# Side-chain preferences at the interface of an antibody Fv and a response regulator

## The target and the site

The target is a response regulator transcription factor from Gracilimonas sp., possibly a single domain of it: MDLDKLKTLSGREIEVLKLVAAMKTSAEIAESLLLTPKTVENHRGCIAKKLDLKGNNSVLRYAVKYRTEIKNFTIRPK

The starting binder is an antibody Fv: VH: QVQLVESGGGVVQPGRSLRLSCAASGFTSSNSDSHWVRQAPGKGLEWVAVMIQVTGLEDYVDSVKGRFTISRDNSKNTLYLQMNRLRAEDTAVYYCARYQRVTVIIGGRPQPPYMAVWGQGTTVTVSS VL: DIQMTQSPSSLSASVGDRVTITCRASQGIDDELGWYQQKPGKAPKRLIYAADKLQSGVPSRFSGSGSGTEFTLTISSVQPEDFVTYYCLQYYDSASTFGGGTKVEIK

A model of the two together, with the target as the first chain:
């Protein structure tokens, strides 16, 4: 797991990644974050790009592999 | 029935601290994002901070990072903004705002309708 | 991070005119944009969410359009109470951003 790459994610992308790691679908994530499912899907695409992940369900596979680390990851204001 | 009331504003010298409060009533607790927004005299709206209920994420506008802290006391249904090392440019009316999901079934299609509720504001003046 | 450029900063109109206000985002934000109205001395009121969805209780003369980076608020026939200030807000990211505002003035 690359902490430097995780630091490049936006606040929304971190929220989406955490909820994917909690096994939420894009529709469930959208409901929780008050976004559309389309926007959640776009954030998942951006996560995959920033983390250099390839293939179907790459964000889910990554989130499952590093679930504990993602759950505990915190962005704090400077 | 849903209301937000801000308090804690006042006149303070630069470098001092204030804590703003935002008391909420009539809200359901699920899927509620809480925000602070400010407006300097004669200027536009500036988003300041958010606390995302479901993830616990906090985020801030760059100009207040490291100086302001958003927090919540669920037992009192109250949102706070701790403002440290205040500067003249922090002078503004501060609003709290909350968004929560209102479940609405329209034509079998899920829609993200939510209620945007704002308080009436509290004034912070930072001057010598 | 995401900059919102709102134009014009002010405009003049007569009652009954069609008014359009635009916002441009510095990156794609899908449809995660709201439009707000603010009367002097009052808190803002949301008119439009998700770019084109009318908030309950808002008159149907207000409409929103756009997606991606370009967005428009339209008032089809301006009424006396509409001569106030309007803001767009992106909530695509957790760090939201308001546009600079548009003051609609009576001609």
């Amino acid at each position: 797991m690359d902490l430097d790459k995780l630091k490049t994610l936006s606040g929304r992308e971190i929220e989406v990644l955490k909820l994917v790691a909690a096994m939420k679908t894009s529709a469930e994530i959208a409901e929780s974050l008050l976004l559309t499912p389309k926007t959640v899907e776009n954030h998942r695409g951006c996560i995959a790009k920033k983390l250099d992940l390839k293939g179907n369900n790459s964000v889910l596979r990554y989130a499952v592999k590093y679930r504990t680390e993602i759950k505990n990851f915190t962005i704090r204001p400077k | 029935q849903v209301q937000l009331v801000e308090s804690g504003g006042g006149v303070v010298q630069p470098g001092r601290s204030l804590r703003l409060s935002c008391a909420a009533s009539g809200f359901t607790s699920s899927n509620s994002d809480s925000h602070w927004v400010r407006q300097a005299p004669g200027k536009g709206l500036e988003w300041v901070a958010v606390m995302i209920q479901v993830t616990g994420l906090e985020d801030y506008v760059d100009s207040v990072k490291g100086r302001f802290t958003i927090s919540r006391d669920n037992s009192k249904n109250t949102l706070y903004l701790q403002m440290n090392r205040l500067r003249a440019e922090d002078t503004a009316v501060y609003y709290c705002a909350r968004y929560q999901r209102v479940t609405v079934i329209i034509g079998g299609r899920p829609q993200p309708p939510y209620m945007a509720v704002w308080g009436q504001g509290t004034t912070v003046t930072v001057s010598s | 991070d995401i900059q919102m450029t709102q134009s014009p900063s002010s405009l003049s109109a007569s009652v009954g005119d069609r008014v359009t206000i635009t916002c441009r985002a510095s990156q794609g934000i899908d449809d995660e944009l709201g439009w707000y109205q603010q009367k002097p001395g009052k808190a803002p009121k949301r008119l439009i969410y998700a770019a084109d969805k009318l908030q309950s209780g808002v008159p149907s003369r207000f409409s929103g359009s756009g997606s991606g980076t370009e967005f428009t608020l339209t008032i089809s026939s301006v009424q006396p109470e509409d001569f106030v200030t309007y803001y767009c807000l992106q909530y695509y990211d957790s760090a939201s951003t308001f546009g600079g505002g548009t003051k609609v003035e009576i001609k």

The site includes helical target residues around R12, E15 and L19, from E31 to L33 and from K38 to C46, together with the L34–T36 loop and the terminal P77 and K78. Numbering is sequential along each chain, and binder residues are marked VH or VL. All structures and binding outcomes here are computational predictions, not measurements. Each trial alters the parent, meaning the best design up to that point.

## The VL loops and the rim of CDR-H2

The first trial, VL D30T, gives a poorer predicted binder. In the parent, this CDR-L1 aspartate hydrogen bonds to target T39 and N42 and rests against T39. Threonine drops the charge and adds a branch while keeping a polar group. The variant cannot be placed reliably, so what it does with those partners is unknown.

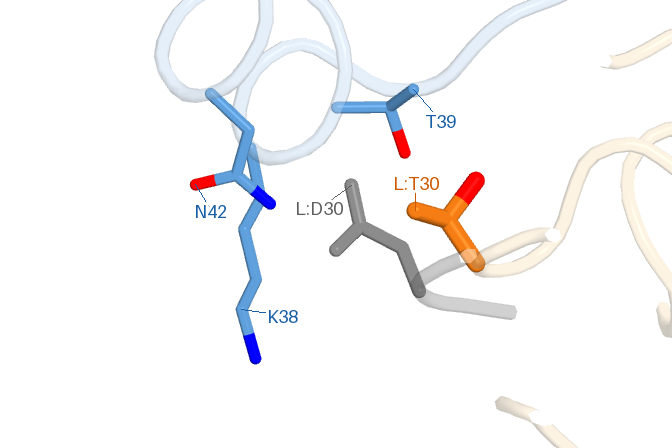
VL D30T beside target K38, T39 and N42, with the old side chain in gray, the new one in orange and target residues in blue. These views use one predicted model apiece and draw its polar contacts as dashes; the description keeps to bonds found in a majority of the models.

With VH V54S, predicted affinity decreases. The CDR-H2 valine lies against target S32, whereas the serine variant has no dependable binding mode. A smaller, polar side chain may cover this surface less well.

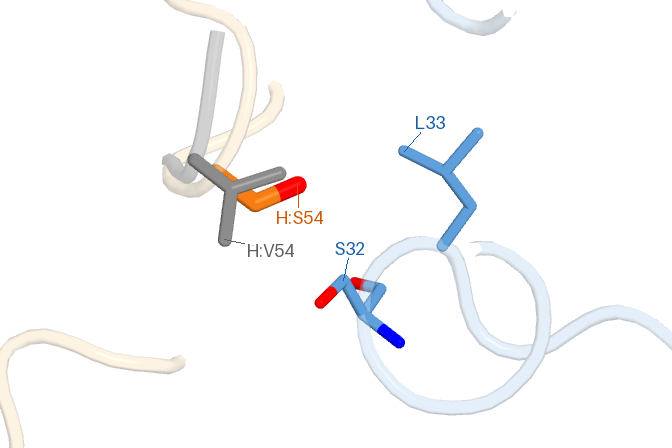
VH V54S near target S32 and L33, with the variant laid onto the parent's pose.

VL Y92R ranks far lower. The CDR-L3 tyrosine lies across target T39 and H43, and its backbone hydrogen bonds to R12 and H43. The variant's position is uncertain, but arginine plausibly fails to replace the ring's broad surface and brings a positive charge near target R12.

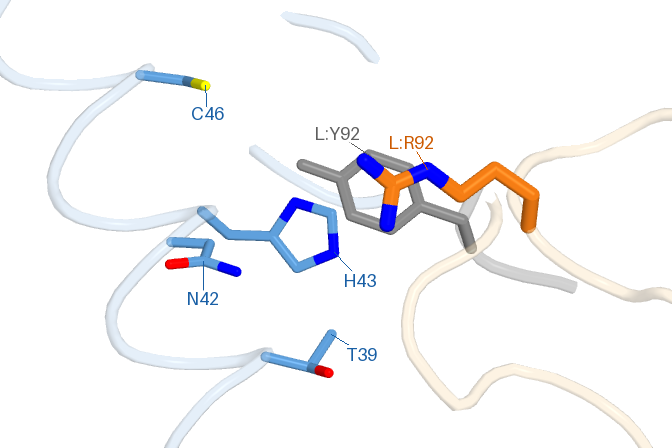
VL Y92R with target T39, N42, H43 and C46.

Predicted affinity is lower for VH Y99F with VL D30Q/E32H. VH Y99 only grazes target L34, while VL D30 bonds to T39 and N42, and VL E32 to T36 and T39. No reliable complex emerges, and the loss cannot be assigned to any one change.

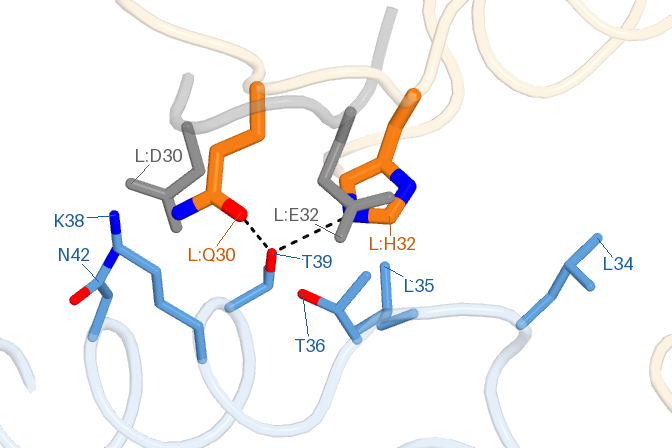
VL D30Q/E32H beside target L34–T36, K38, T39 and N42.

VL E32D alone makes a much poorer predicted binder. The parent's glutamate runs along target L35 and T39 and hydrogen bonds to the T36 backbone and to the side chains of T36 and T39. The variant's geometry is unresolved. Because aspartate keeps the charge but is one methylene shorter, reach probably matters.

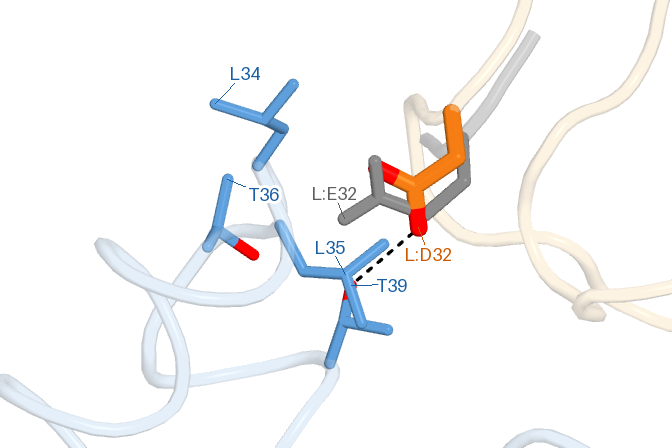
VL E32D with target L34, L35, T36 and T39.

For VL E32Y, predicted affinity falls sharply. Tyrosine has length to spare, but it replaces the carboxylate that bonds to target T36 and T39 with a bulky phenol, and the binding mode again becomes uncertain. The two substitutions together suggest that the site needs both glutamate's length and its hydrogen-bond acceptors.

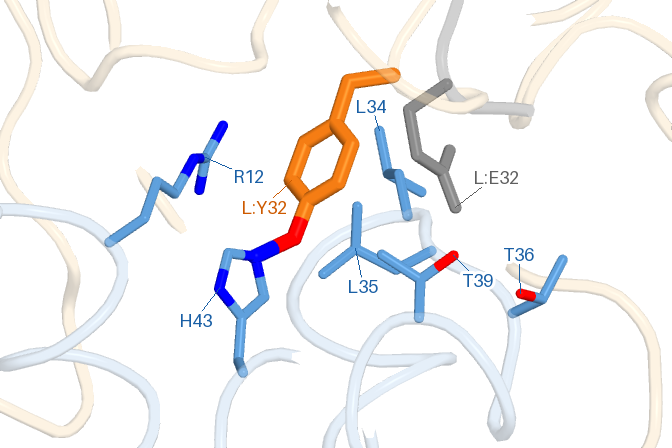
VL E32Y among target R12, L34–T36, T39 and H43.

## CDR-H2, target E15 and the surrounding loops

VH I52T increases predicted affinity. Isoleucine merely sits against target E15, whereas threonine keeps that contact and adds a hydrogen bond. A hydroxyl is a natural partner for a carboxylate, which likely explains the gain, even though VH R101 no longer rests against target E31. This variant becomes the parent.

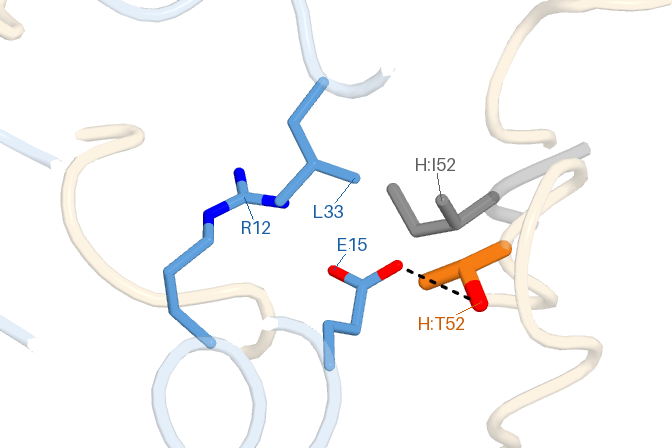
VH I52T with target R12, E15 and L33.

VH L57Q/Y114E with VL D30H ranks far lower. In the current parent, VH L57 covers target G11 and E15, and VH Y114 has no persistent partner. VL D30 forms a salt bridge with target K38 alongside its bonds to T39 and N42. The variant changes a nonpolar contact and two charges at once and cannot be positioned reliably, leaving the cause open.

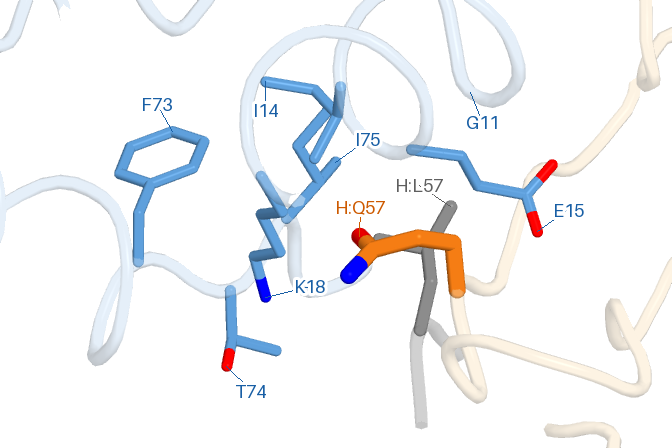
VH L57Q near target G11, I14, E15, K18 and F73–I75.

Predicted affinity is much lower with VH L57V and VL D30F/S94Q. VH L57 and VL S94 both touch target G11, and these changes shorten the former and lengthen the latter. Phenylalanine meanwhile puts a large ring where VL D30 meets target K38, T39 and N42. Poor fit at either patch is conceivable, but no trustworthy structure distinguishes them.

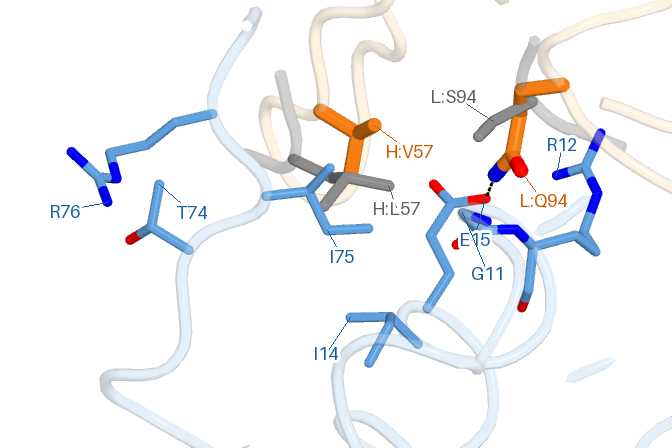
VL S94Q and VH L57V around target G11, R12, I14, E15 and T74–R76.

VH T55S with VL D30E/D93Y is a far poorer predicted binder. VH T55 hydrogen bonds to target E15 and touches K18 and L19, while VL D93 bonds to the backbone of target G11 and R12. The changes remove a methyl from the first, exchange the second's carboxylate for a ring, and lengthen the acid facing target K38. With the complex ill defined, their individual effects remain unknown.

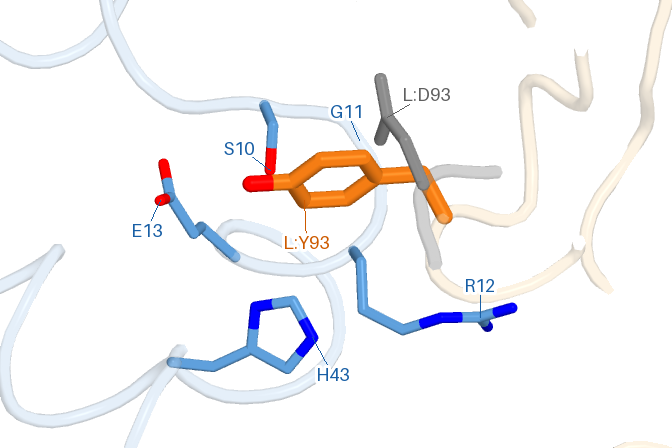
VL D93Y near target S10–E13 and H43, with the variant laid onto the parent's pose.

## CDR-L1 and the VH loops

With VL D30V, predicted affinity rises greatly. Valine gives up the salt bridge to target K38 and the hydrogen bonds to T39 and N42, and instead nestles against K38 and N42. VL Y92 now touches N42 and hydrogen bonds to it. Elsewhere, VH L57 loses contact with target E15, and VL Y91 loses its backbone bond to R12.

A compact nonpolar group may suit this spot, leaving N42 free for the tyrosine. Shape alone is an unlikely explanation, since the similarly shaped threonine ranked lower, although it carried a hydroxyl and was tried on an earlier parent. The valine is carried forward.

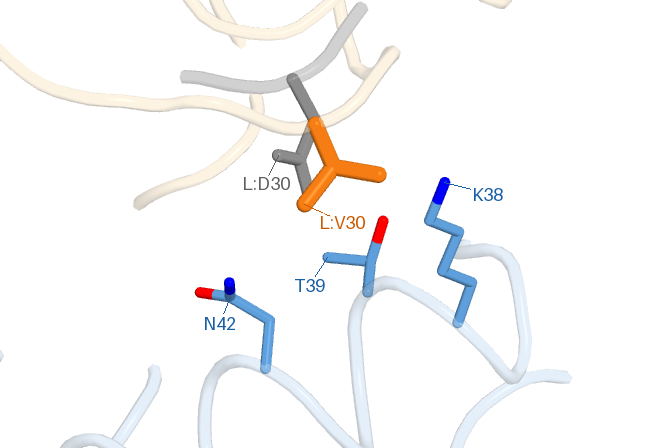
VL D30V beside target K38, T39 and N42.

VH Q111E leaves predicted affinity essentially unchanged. Neither side chain at this CDR-H3 position keeps a contact with the target, consistent with the added charge mattering little. The parent retains glutamine.

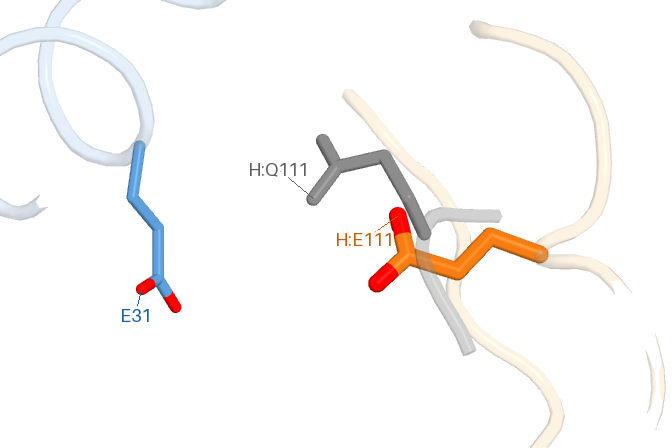
VH Q111E and target E31.

VH V54I ranks about level with the parent. Valine here touches target L19, S32 and L33, while isoleucine keeps only L19. The contacts do not explain the tie, though beside the serine result it suggests that a branched nonpolar residue suffices. Valine stays.

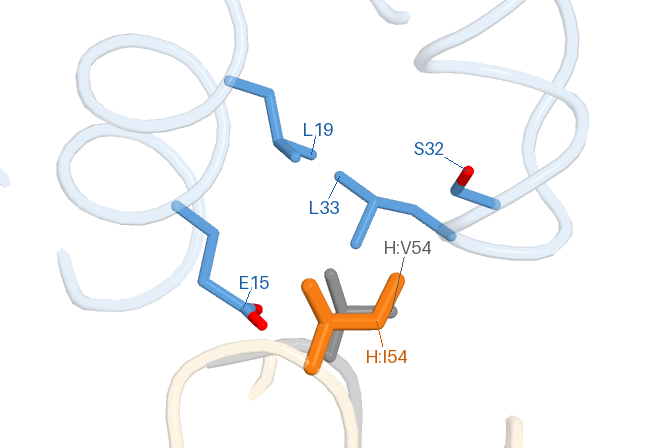
VH V54I among target E15, L19, S32 and L33.

Predicted affinity is similar with VH S34D. This CDR-H1 position has no lasting target partner before or after. VH L57 trades target I14 for E15, and VH V54 loses L33, with no evident net effect. The change is not kept.

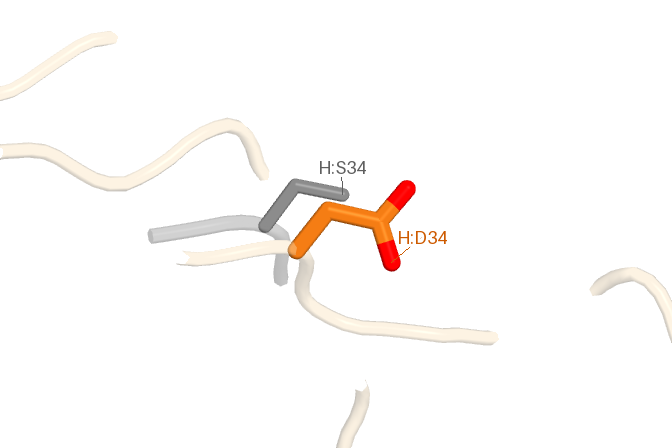
VH S34D, with no target residue close enough to be drawn.

## CDR-H1, CDR-H3 and CDR-L3

VH N31K/D33S/P112K is a better predicted binder. VH N31 only skims target S32 and L34, whereas lysine settles against S32. VH D33 has a salt bridge to target R12 but also lies near the like-charged E15. Serine removes both interactions and just brushes L34. VH K112 forms a salt bridge with target E31 where proline had no stable contact.

Nearby, VH T55 gains contact with target L19, VH L57 with E15 and VL D31 with T36, while VH V54 loses L19 and L33, and VH L57 loses I14. A more positive VH surface plausibly complements target E15 and E31, but no change is isolated. All three pass into the parent.

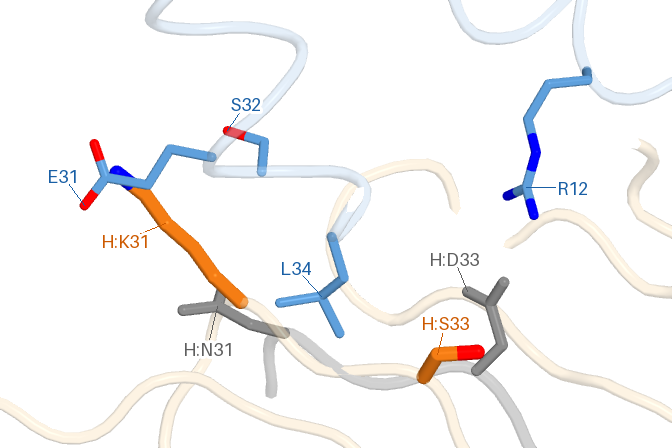
VH N31K/D33S near target R12, E31, S32 and L34.

VL Y92Q lowers predicted affinity. Glutamine keeps the backbone bond to target R12 and the contact with T39, but loses the tyrosine's packing and hydrogen bonds with N42 and H43. As with arginine, a flexible chain appears to be a poor substitute for the ring, and tyrosine stays.

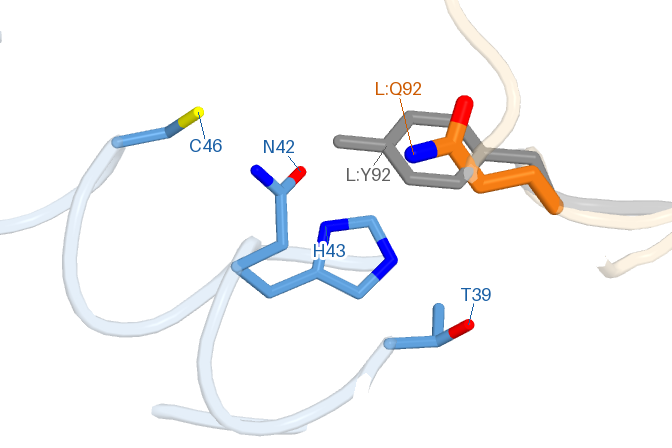
VL Y92Q with target T39, N42, H43 and C46.

## The assembled interface

The best design carries VH N31K/D33S/I52T/P112K and VL D30V. Its modelled interface is confident, and its predicted affinity is far higher than that of the starting Fv.

Final sequence: VH: QVQLVESGGGVVQPGRSLRLSCAASGFTSSKSSSHWVRQAPGKGLEWVAVMTQVTGLEDYVDSVKGRFTISRDNSKNTLYLQMNRLRAEDTAVYYCARYQRVTVIIGGRPQKPYMAVWGQGTTVTVSS VL: DIQMTQSPSSLSASVGDRVTITCRASQGIVDELGWYQQKPGKAPKRLIYAADKLQSGVPSRFSGSGSGTEFTLTISSVQPEDFVTYYCLQYYDSASTFGGGTKVEIK

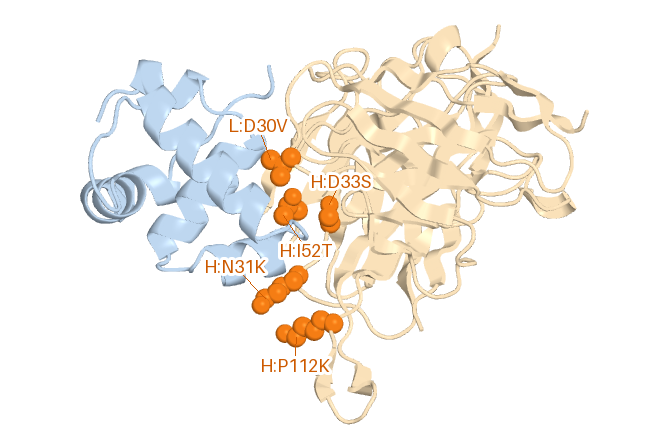
The final complex, with the target in pale blue, the binder in pale orange and side chains that differ from the start as orange spheres.

On VL, the predictions favor glutamate at 32 to reach target T36 and T39, tyrosine at 92 to span T39, N42 and H43, and valine at 30 against K38 and N42. On VH, they favor threonine at 52, which joins T55 in hydrogen bonding to target E15, and valine or isoleucine at 54. As a group, lysines at VH 31 and 112 with serine at 33 suit the face bearing target E15, E31 and S32. VH 34 and 111 tolerate an acid without predicted benefit.

The predictions disfavor a shorter or aromatic residue at VL 32, arginine or glutamine at VL 92, serine at VH 54 and, at least in the starting Fv, threonine at VL 30. VH T55 and L57 and VL D93 and S94 were changed only in combinations that ranked far lower, so keeping them is prudent, although their individual importance is untested.